# Nanobody substitutions against a Paenibacillus Rieske protein

The target was a Rieske domain-containing protein from Paenibacillus, and the binder was a nanobody of 113 residues.

Target sequence: MSNQLPEANGFRIIGKVEDFTSFPASVTIDRDPYFIIQTACQEDAPQEYKLVSAICPHAGGVVRPWENELICPLHYWSFDPATGQSTNVPGEQLDCQPIQISDGQFIISAS

Starting nanobody: QVQLQESGGGLVQAGGSLRLSCAASGNTISYYSIGWYRQAPGKEREFVAAIGIDGYQLYADSVKGRFTISRDNAKNTVYLQMNSLKPEDTAVYYCASFDGEYWGQGTQVTVSS

Predicted structure:
Amino acid sequence: MSNQLPEANGFRIIGKVEDFTSFPASVTIDRDPYFIIQTACQEDAPQEYKLVSAICPHAGGVVRPWENELICPLHYWSFDPATGQSTNVPGEQLDCQPIQISDGQFIISAS
Amino acid sequence: QVQLQESGGGLVQAGGSLRLSCAASGNTISYYSIGWYRQAPGKEREFVAAIGIDGYQLYADSVKGRFTISRDNAKNTVYLQMNSLKPEDTAVYYCASFDGEYWGQGTQVTVSS
Repeated sequence: MSNQLPEANGFRIIGKVEDFTSFPASVTIDRDPYFIIQTACQEDAPQEYKLVSAICPHAGGVVRPWENELICPLHYWSFDPATGQSTNVPGEQLDCQPIQISDGQFIISAS
Repeated sequence: QVQLQESGGGLVQAGGSLRLSCAASGNTISYYSIGWYRQAPGKEREFVAAIGIDGYQLYADSVKGRFTISRDNAKNTVYLQMNSLKPEDTAVYYCASFDGEYWGQGTQVTVSS
């Protein structure tokens, strides 16, 4: 992945959706780690995506995918890869923000 | 690569205690956060407890106050002390290091009422 994201019309382009073959998908934005996650929607809802920080809110470890979870190696806080919410520390979550698809590309608002 | 071996399971009456061990070989356990999971027949695997590299302890609500996790880096081992056991604690218990591709083989805990 490139370290610099191209911009178009007030949005920054992360990459072509077709190039992401599995989720959660690791991406780096401005030298910070994130995942693109697929959020589960019930009942014919369209597939939605979110961008979650890979930085654990507890002590700043970088979470990694493992056994259908995102787990911080420092203190074993774990997060649901479909929601970003912690599975073993109630009420905690990874920072998340919206992500959009335009012309087959994941985009986010330019800062 | 770290390899993990569970031991200490067995049959115990409700209200009893067991201590499980998760012994590491091939690398020092001090490099890893270690988690304990359990799985009863017909149920999904569930998180039980974890210990961080610095000794931080984390417990599932269902075991808080009854189970205590600890690490002894000199013995390359993580322990799970299980007190006040209930029939609902019956399961195969696994220790894991998520940072590697390693699970232990599991140790059976059976709590009779």

The site on the target was rich in aromatic and other nonpolar side chains. Strands contributed Trp66, Glu67, Ile71, Tyr76 and Trp77, while loops supplied His58, Pro73, Leu74, His75, Asn88 and Val89. Numbering ran sequentially along each chain and followed no antibody scheme.

Nothing was measured in the lab: every structure and every outcome was a computational prediction. Each variant was built on and compared with the baseline, the best design up to that point, and its substitutions were carried forward only if it ranked higher.

## The CDR loops along target Trp66 to Trp77

The first variant combined Y31D/F98R/G100D. In the binder's CDR3, Phe98 lay against target Trp66, Ile71, Cys72 and Pro73, and Gly100 grazed Trp66, while Tyr31 in CDR1 had no lasting contact. The variant ranked far lower, and the nanobody could not be placed on the target with confidence. A charge on that nonpolar patch was a plausible cause, though this variant could not separate the three substitutions.

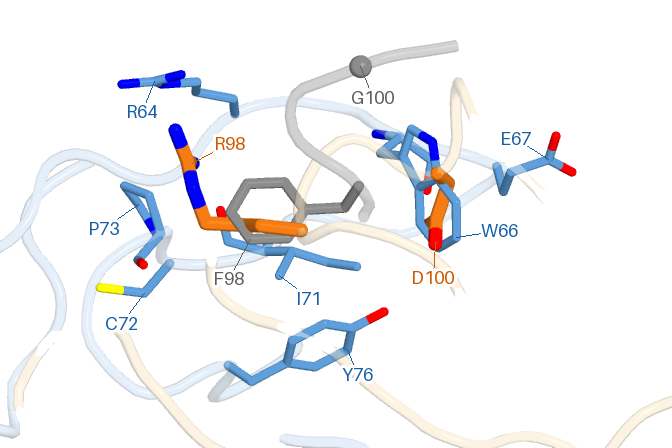
F98R/G100D overlaid on the baseline pose near target Trp66, Ile71 and Pro73, with old side chains in gray, new ones in orange and target residues in blue. These views use one predicted model apiece and draw its polar contacts as dashes; the description keeps to bonds found in a majority of the models.

G52L put a branched side chain on a CDR2 glycine that lightly touched target Leu74 and His75. It was computed to be strongly unfavorable, and no reliable binding geometry emerged. Glycine probably let CDR2 approach this target loop more closely than leucine could.

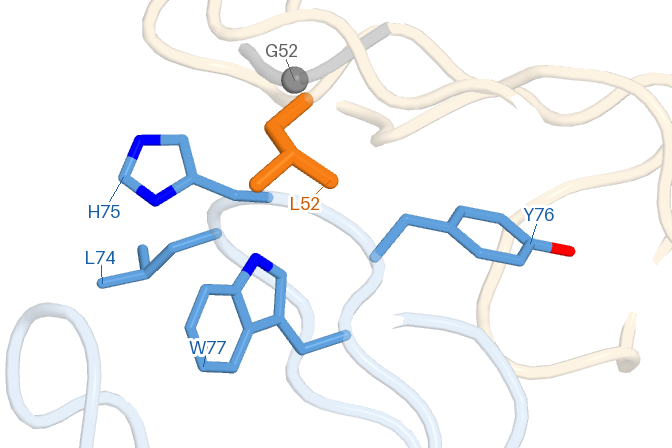
G52L overlaid on the baseline pose, with target Leu74, His75, Tyr76 and Trp77.

G35S changed a CDR1 glycine in marginal contact with target Tyr76. This was predicted to diminish binding sharply, and the arrangement of the complex became uncertain. Even serine may have been too large or too polar for the space beside the tyrosine ring.

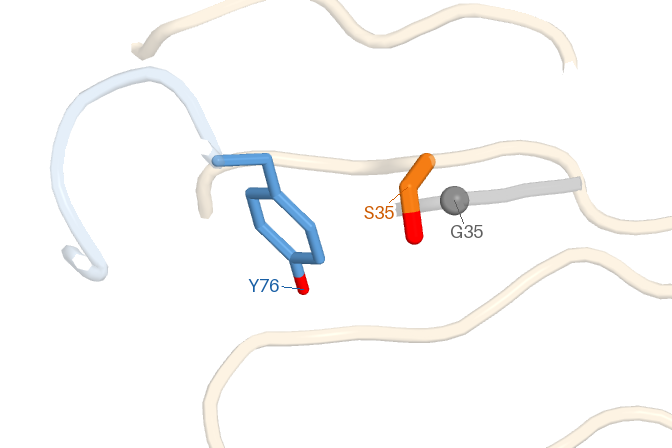
G35S beside target Tyr76.

L58F exchanged the CDR2 leucine resting on target Asn88 and Val89 for an aromatic residue. The variant ranked much worse and gave no dependable model of the complex. Both side chains were hydrophobic, so the larger, flatter shape of phenylalanine was the likely problem.

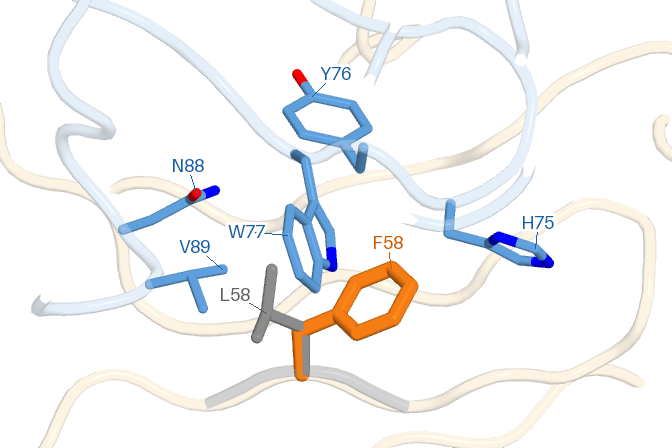
L58F overlaid on the baseline pose, with target Trp77, Asn88 and Val89.

D54R reversed the charge of a CDR2 aspartate that lay against target His75 and hydrogen-bonded to it. The substitution was expected to hurt greatly, and it left the nanobody's position unresolved. A short carboxylate can accept a hydrogen bond from histidine, a role that the long, positive arginine probably could not fill.

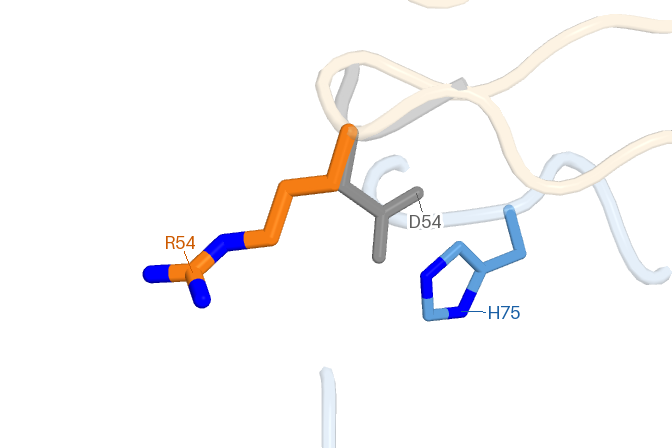
D54R overlaid on the baseline pose beside target His75.

G52R placed a long, charged side chain on the binder glycine that skimmed target Leu74 and His75. It ranked far below the baseline, with no trustworthy placement. Since leucine had fared similarly, lack of room seemed a better explanation than charge.

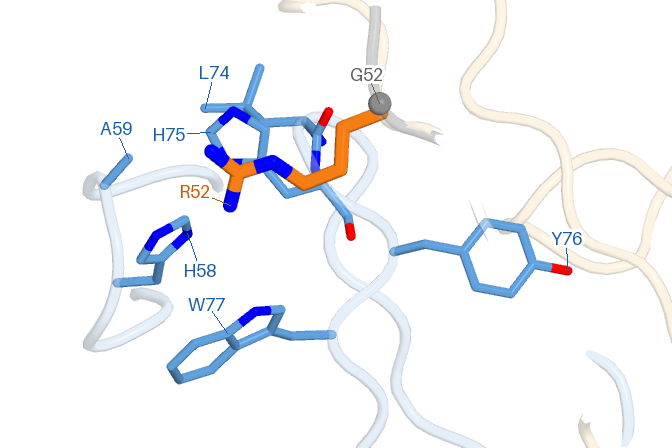
G52R overlaid on the baseline pose, with target His58, Leu74, His75 and Trp77.

S97T added a methyl group to a CDR3 serine that only brushed target Trp66. This small change was computed to be highly unfavorable, and no clear complex was obtained. The contacts did not explain the result, although branching next to the backbone might have disturbed the base of CDR3.

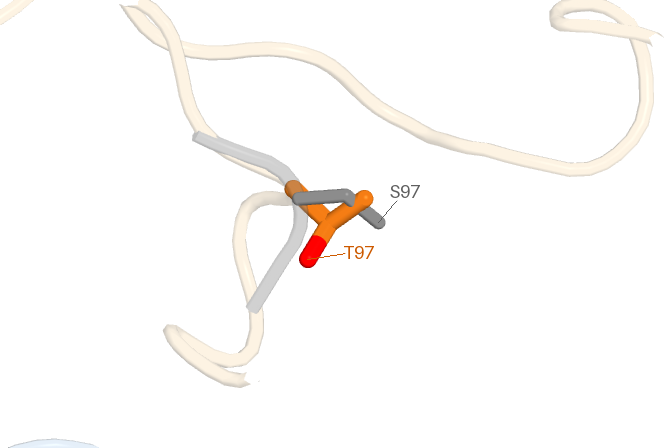
S97T overlaid on the baseline pose, with no target residue near enough to be drawn.

F98R alone replaced the binder ring that covered target Trp66, Ile71, Cys72 and Pro73. Predicted binding diminished steeply, and the nanobody had no well-defined position. This substitution was therefore enough to produce a loss like that of the first variant, probably because it traded nonpolar contact for a partly buried charge. The separate effects of Y31D and G100D remained unknown.

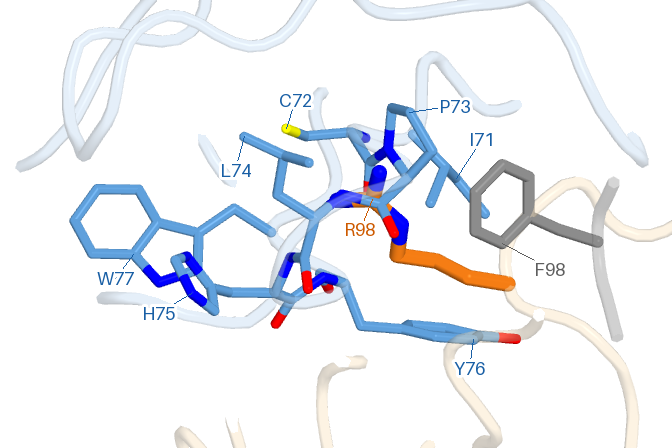
F98R overlaid on the baseline pose, with target Ile71, Cys72, Pro73 and Tyr76.

I53L altered a CDR2 residue whose backbone hydrogen-bonded to the backbone of target Leu74. The ranking was essentially unchanged, so the starting design remained the baseline. Leu53 kept only a faint contact with Leu74, suggesting that neither this hydrogen bond nor the exact shape of isoleucine was critical.

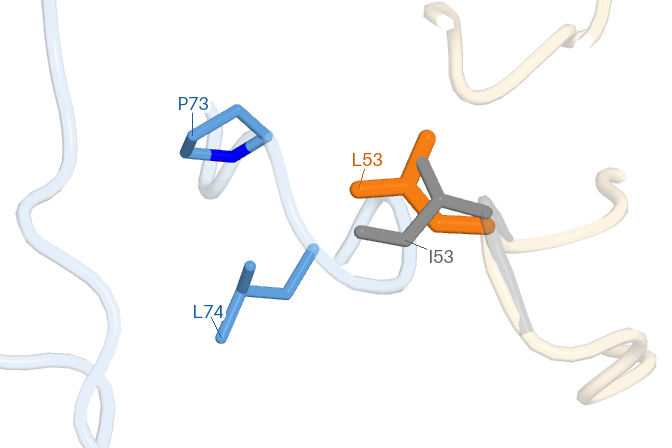
I53L beside target Pro73 and Leu74.

## CDR3 and the strands around target Trp66

E101P replaced a CDR3 glutamate that had no consistent contact with the target. The variant ranked higher and became the baseline. Pro101 settled against target Trp66, and binder Ser33 and Ala96 gained backbone hydrogen bonds to target Tyr76. In exchange, binder Tyr37 lost its hydrogen bond to Tyr76, Ile53 its backbone bond to Leu74, and Leu58 its contact with Asn88. Proline may have helped by offering the tryptophan a nonpolar ring, by stiffening CDR3, or both.

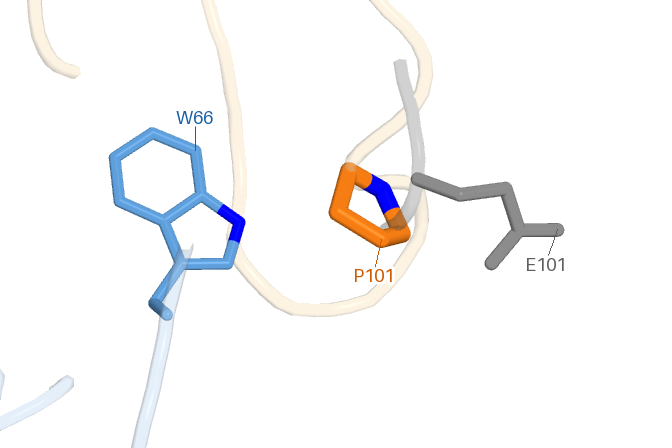
E101P beside target Trp66.

F98V shrank the CDR3 phenylalanine, which in this baseline leaned on target Ile71 and Pro73. It was predicted to boost binding and was carried forward with E101P. Val98 contacted target Arg64 and Ile71, and the neighboring binder Asp99 formed a salt bridge with Arg64. Binder Ala96 lost its backbone bond to Tyr76, and Pro101 loosened from Trp66. Unlike arginine, valine kept the position nonpolar, and its smaller size probably let the loop shift toward Arg64.

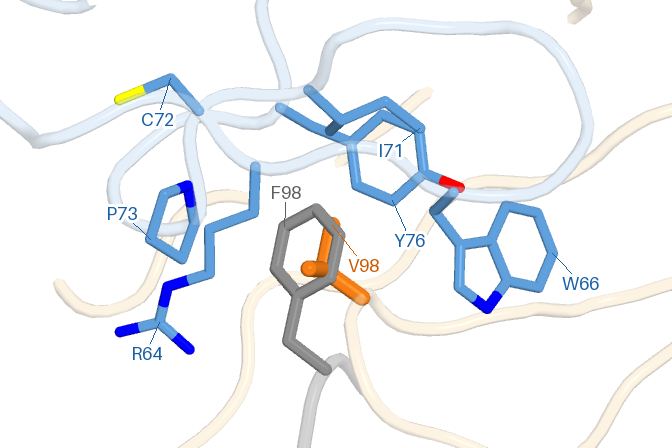
F98V among target Arg64, Trp66, Ile71 and Pro73.

## CDR1 beside target Pro73 and Tyr76

S33T/Y56H/Y102R changed all three CDRs. Binder Ser33 hydrogen-bonded to the backbone of target Pro73 and lay against Tyr76. Binder Tyr56 contacted target His58 and His75 and hydrogen-bonded to Trp77, while Tyr102 just reached target Glu67. The combination ranked much lower and could not be positioned reliably. Crowding at position 33 or the shorter reach of histidine at 56 could have contributed, but no substitution was isolated.

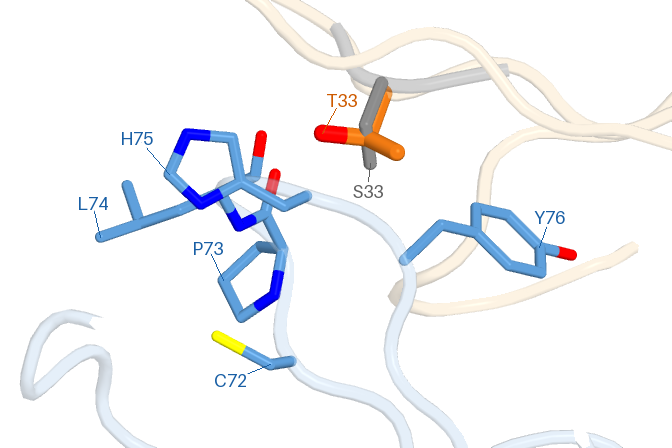
S33T overlaid on the baseline pose, with target Pro73, Leu74, His75 and Tyr76.

S33K/Y56K/P101L put lysines in place of the same serine and tyrosine, and leucine in place of the proline that now only grazed target Trp66. Together they were expected to hurt severely, and the resulting complex was too uncertain to interpret. The variant gave up a small hydrogen-bonding residue, an aromatic contact and a loop constraint at once, any of which might have mattered.

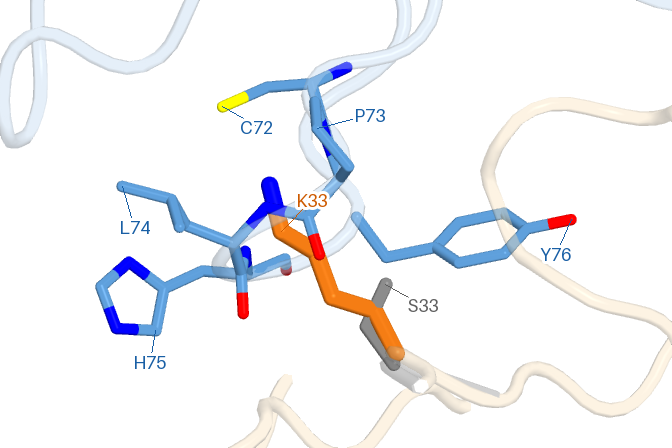
S33K overlaid on the baseline pose, with target Cys72 through Tyr76.

S33R changed only the binder serine next to target Pro73 and Tyr76. It ranked far worse, and no convincing placement was found. Serine probably suited a tight space where its hydroxyl could reach the target backbone. Crowding there would also have fitted the threonine and lysine variants, without proving the cause of either result.

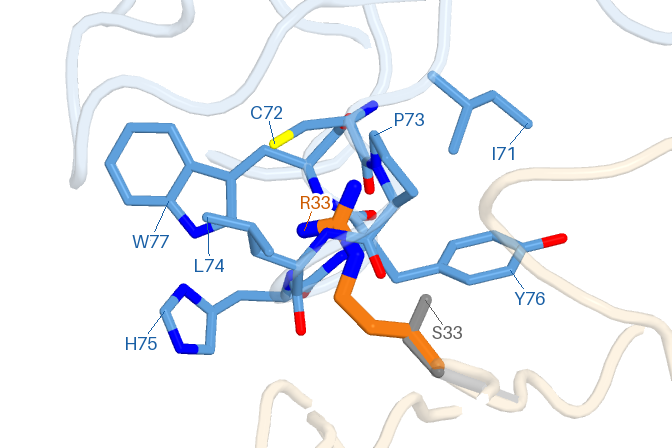
S33R overlaid on the baseline pose, with target Ile71 through Trp77.

## CDR3 and CDR2, from target Arg64 to His75

D99I replaced the CDR3 aspartate paired with target Arg64 by a hydrophobic residue. The substitution was computed to be very unfavorable, and the binding mode became unclear. Isoleucine could not form the salt bridge, which suggested that the charge pair had become an important anchor.

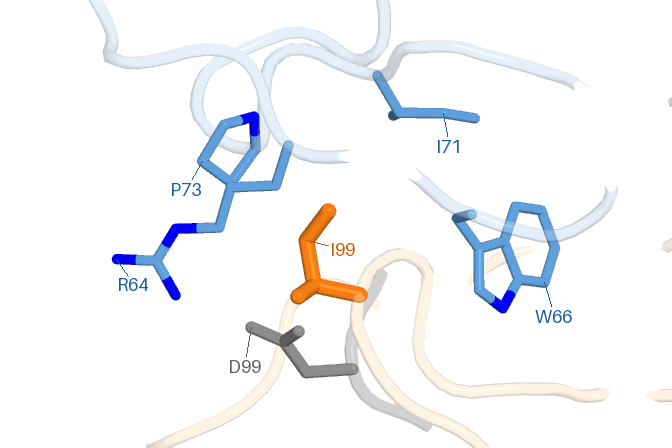
D99I with target Arg64, Trp66, Ile71 and Pro73.

S97Y introduced a large ring at the CDR3 serine that lightly touched target Trp66 and Tyr76. It ranked about level with the baseline and was not kept. Tyr97 made the same slight contacts, while target Tyr76 gained a contact with binder Phe47 and lost its close fit against Ser33. Size alone thus seemed unlikely to explain the earlier threonine result. Branching remained a possible reason, although the two variants had different baselines.

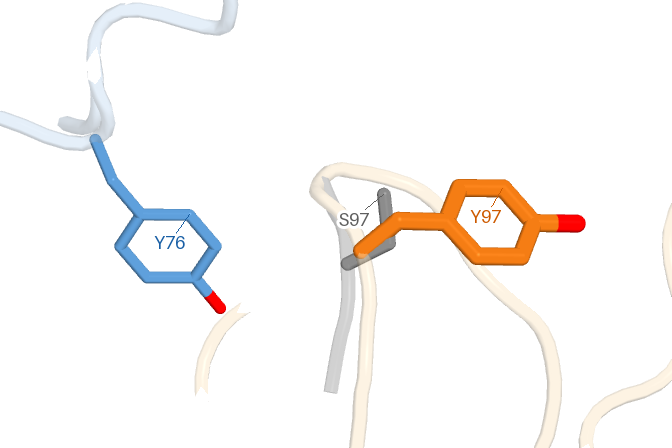
S97Y near target Tyr76.

G52L was tried again, now alongside Val98 and Pro101, with the glycine still skimming target Leu74 and His75. It was predicted to diminish binding greatly, and the nanobody had no credible placement. The changes in CDR3 had apparently opened no room beneath CDR2.

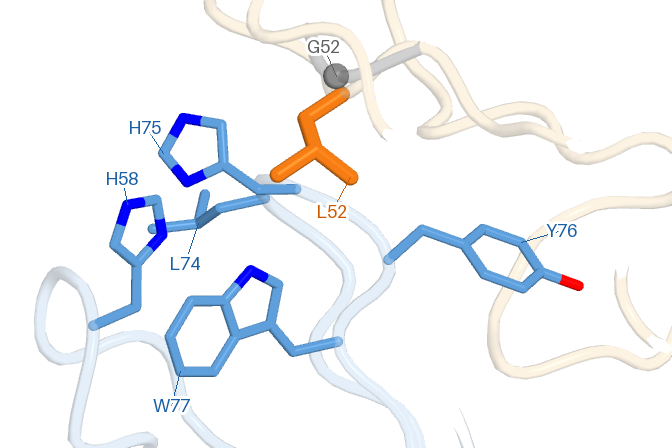
G52L overlaid on the baseline pose, with target His58, Leu74, His75 and Tyr76.

T28S/I53T/V98I made a substitution in each CDR. Binder Thr28 had no regular target contact, and Val98 touched target Arg64 and Ile71. In this baseline, binder Ile53 rested on target Leu74 and again shared a backbone hydrogen bond with it. The variant ranked better and became the baseline.

Neither Ser28 nor Thr53 held a persistent contact. Ile98, however, reached target Arg64, Trp66, Ile71, Pro73 and Tyr76, and made a backbone hydrogen bond to Tyr76. Its extra carbon may have filled the nonpolar patch more completely, but the gain could be assigned only to the three substitutions together.

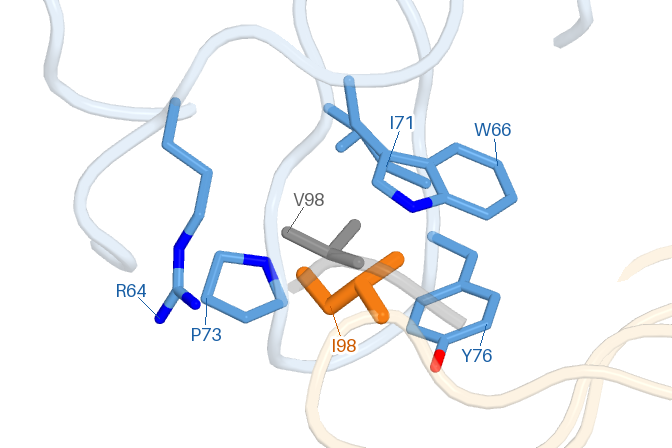
V98I among target Arg64, Trp66, Ile71, Pro73 and Tyr76.

## The whole interface

The best design overall carried T28S/I53T/F98I/E101P. It ranked far higher than the starting nanobody, and its interface was predicted with confidence.

Final nanobody: QVQLQESGGGLVQAGGSLRLSCAASGNSISYYSIGWYRQAPGKEREFVAAIGTDGYQLYADSVKGRFTISRDNAKNTVYLQMNSLKPEDTAVYYCASIDGPYWGQGTQVTVSS

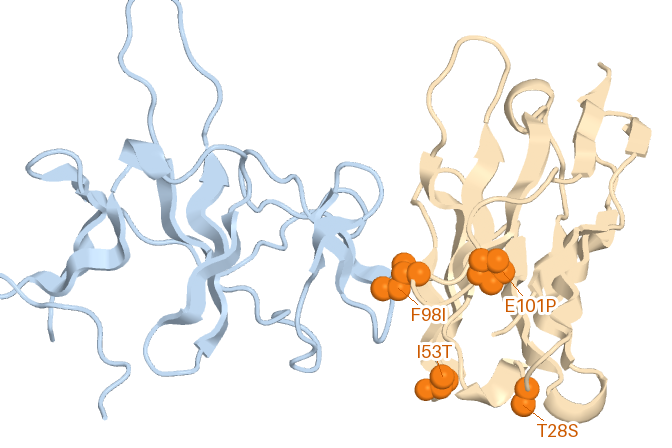
The final complex, with the target in pale blue, the binder in pale orange and the side chains of T28S/I53T/F98I/E101P as orange spheres.

In CDR3, the predictions favored a branched aliphatic residue at binder position 98, facing the target patch around Ile71, and an aspartate at 99 to pair with target Arg64. Proline was preferred to glutamate at 101, possibly for loop shape, since its close contact with Trp66 did not persist. Binder Tyr37, Ala96 and Trp103 also lay against target Trp66, and Trp103 hydrogen-bonded to Glu67, but these positions were never varied.

In CDR1 and CDR2, the predictions favored keeping small residues close to the target stretch from Pro73 to Tyr76: serine at 33 and glycine at 35 and 52. They also favored aspartate at 54 for target His75, and leucine at 58, which ended against target Trp77 and Val89. Binder Tyr56 bridged target His58, His75 and Trp77, although its importance was never tested alone. Position 53 appeared more tolerant.

The changes to avoid, according to the predictions, were added bulk at binder positions 35 and 52, arginine at 33, 54 or 98, phenylalanine at 58, threonine at 97, and a hydrophobic replacement for the acid at 99.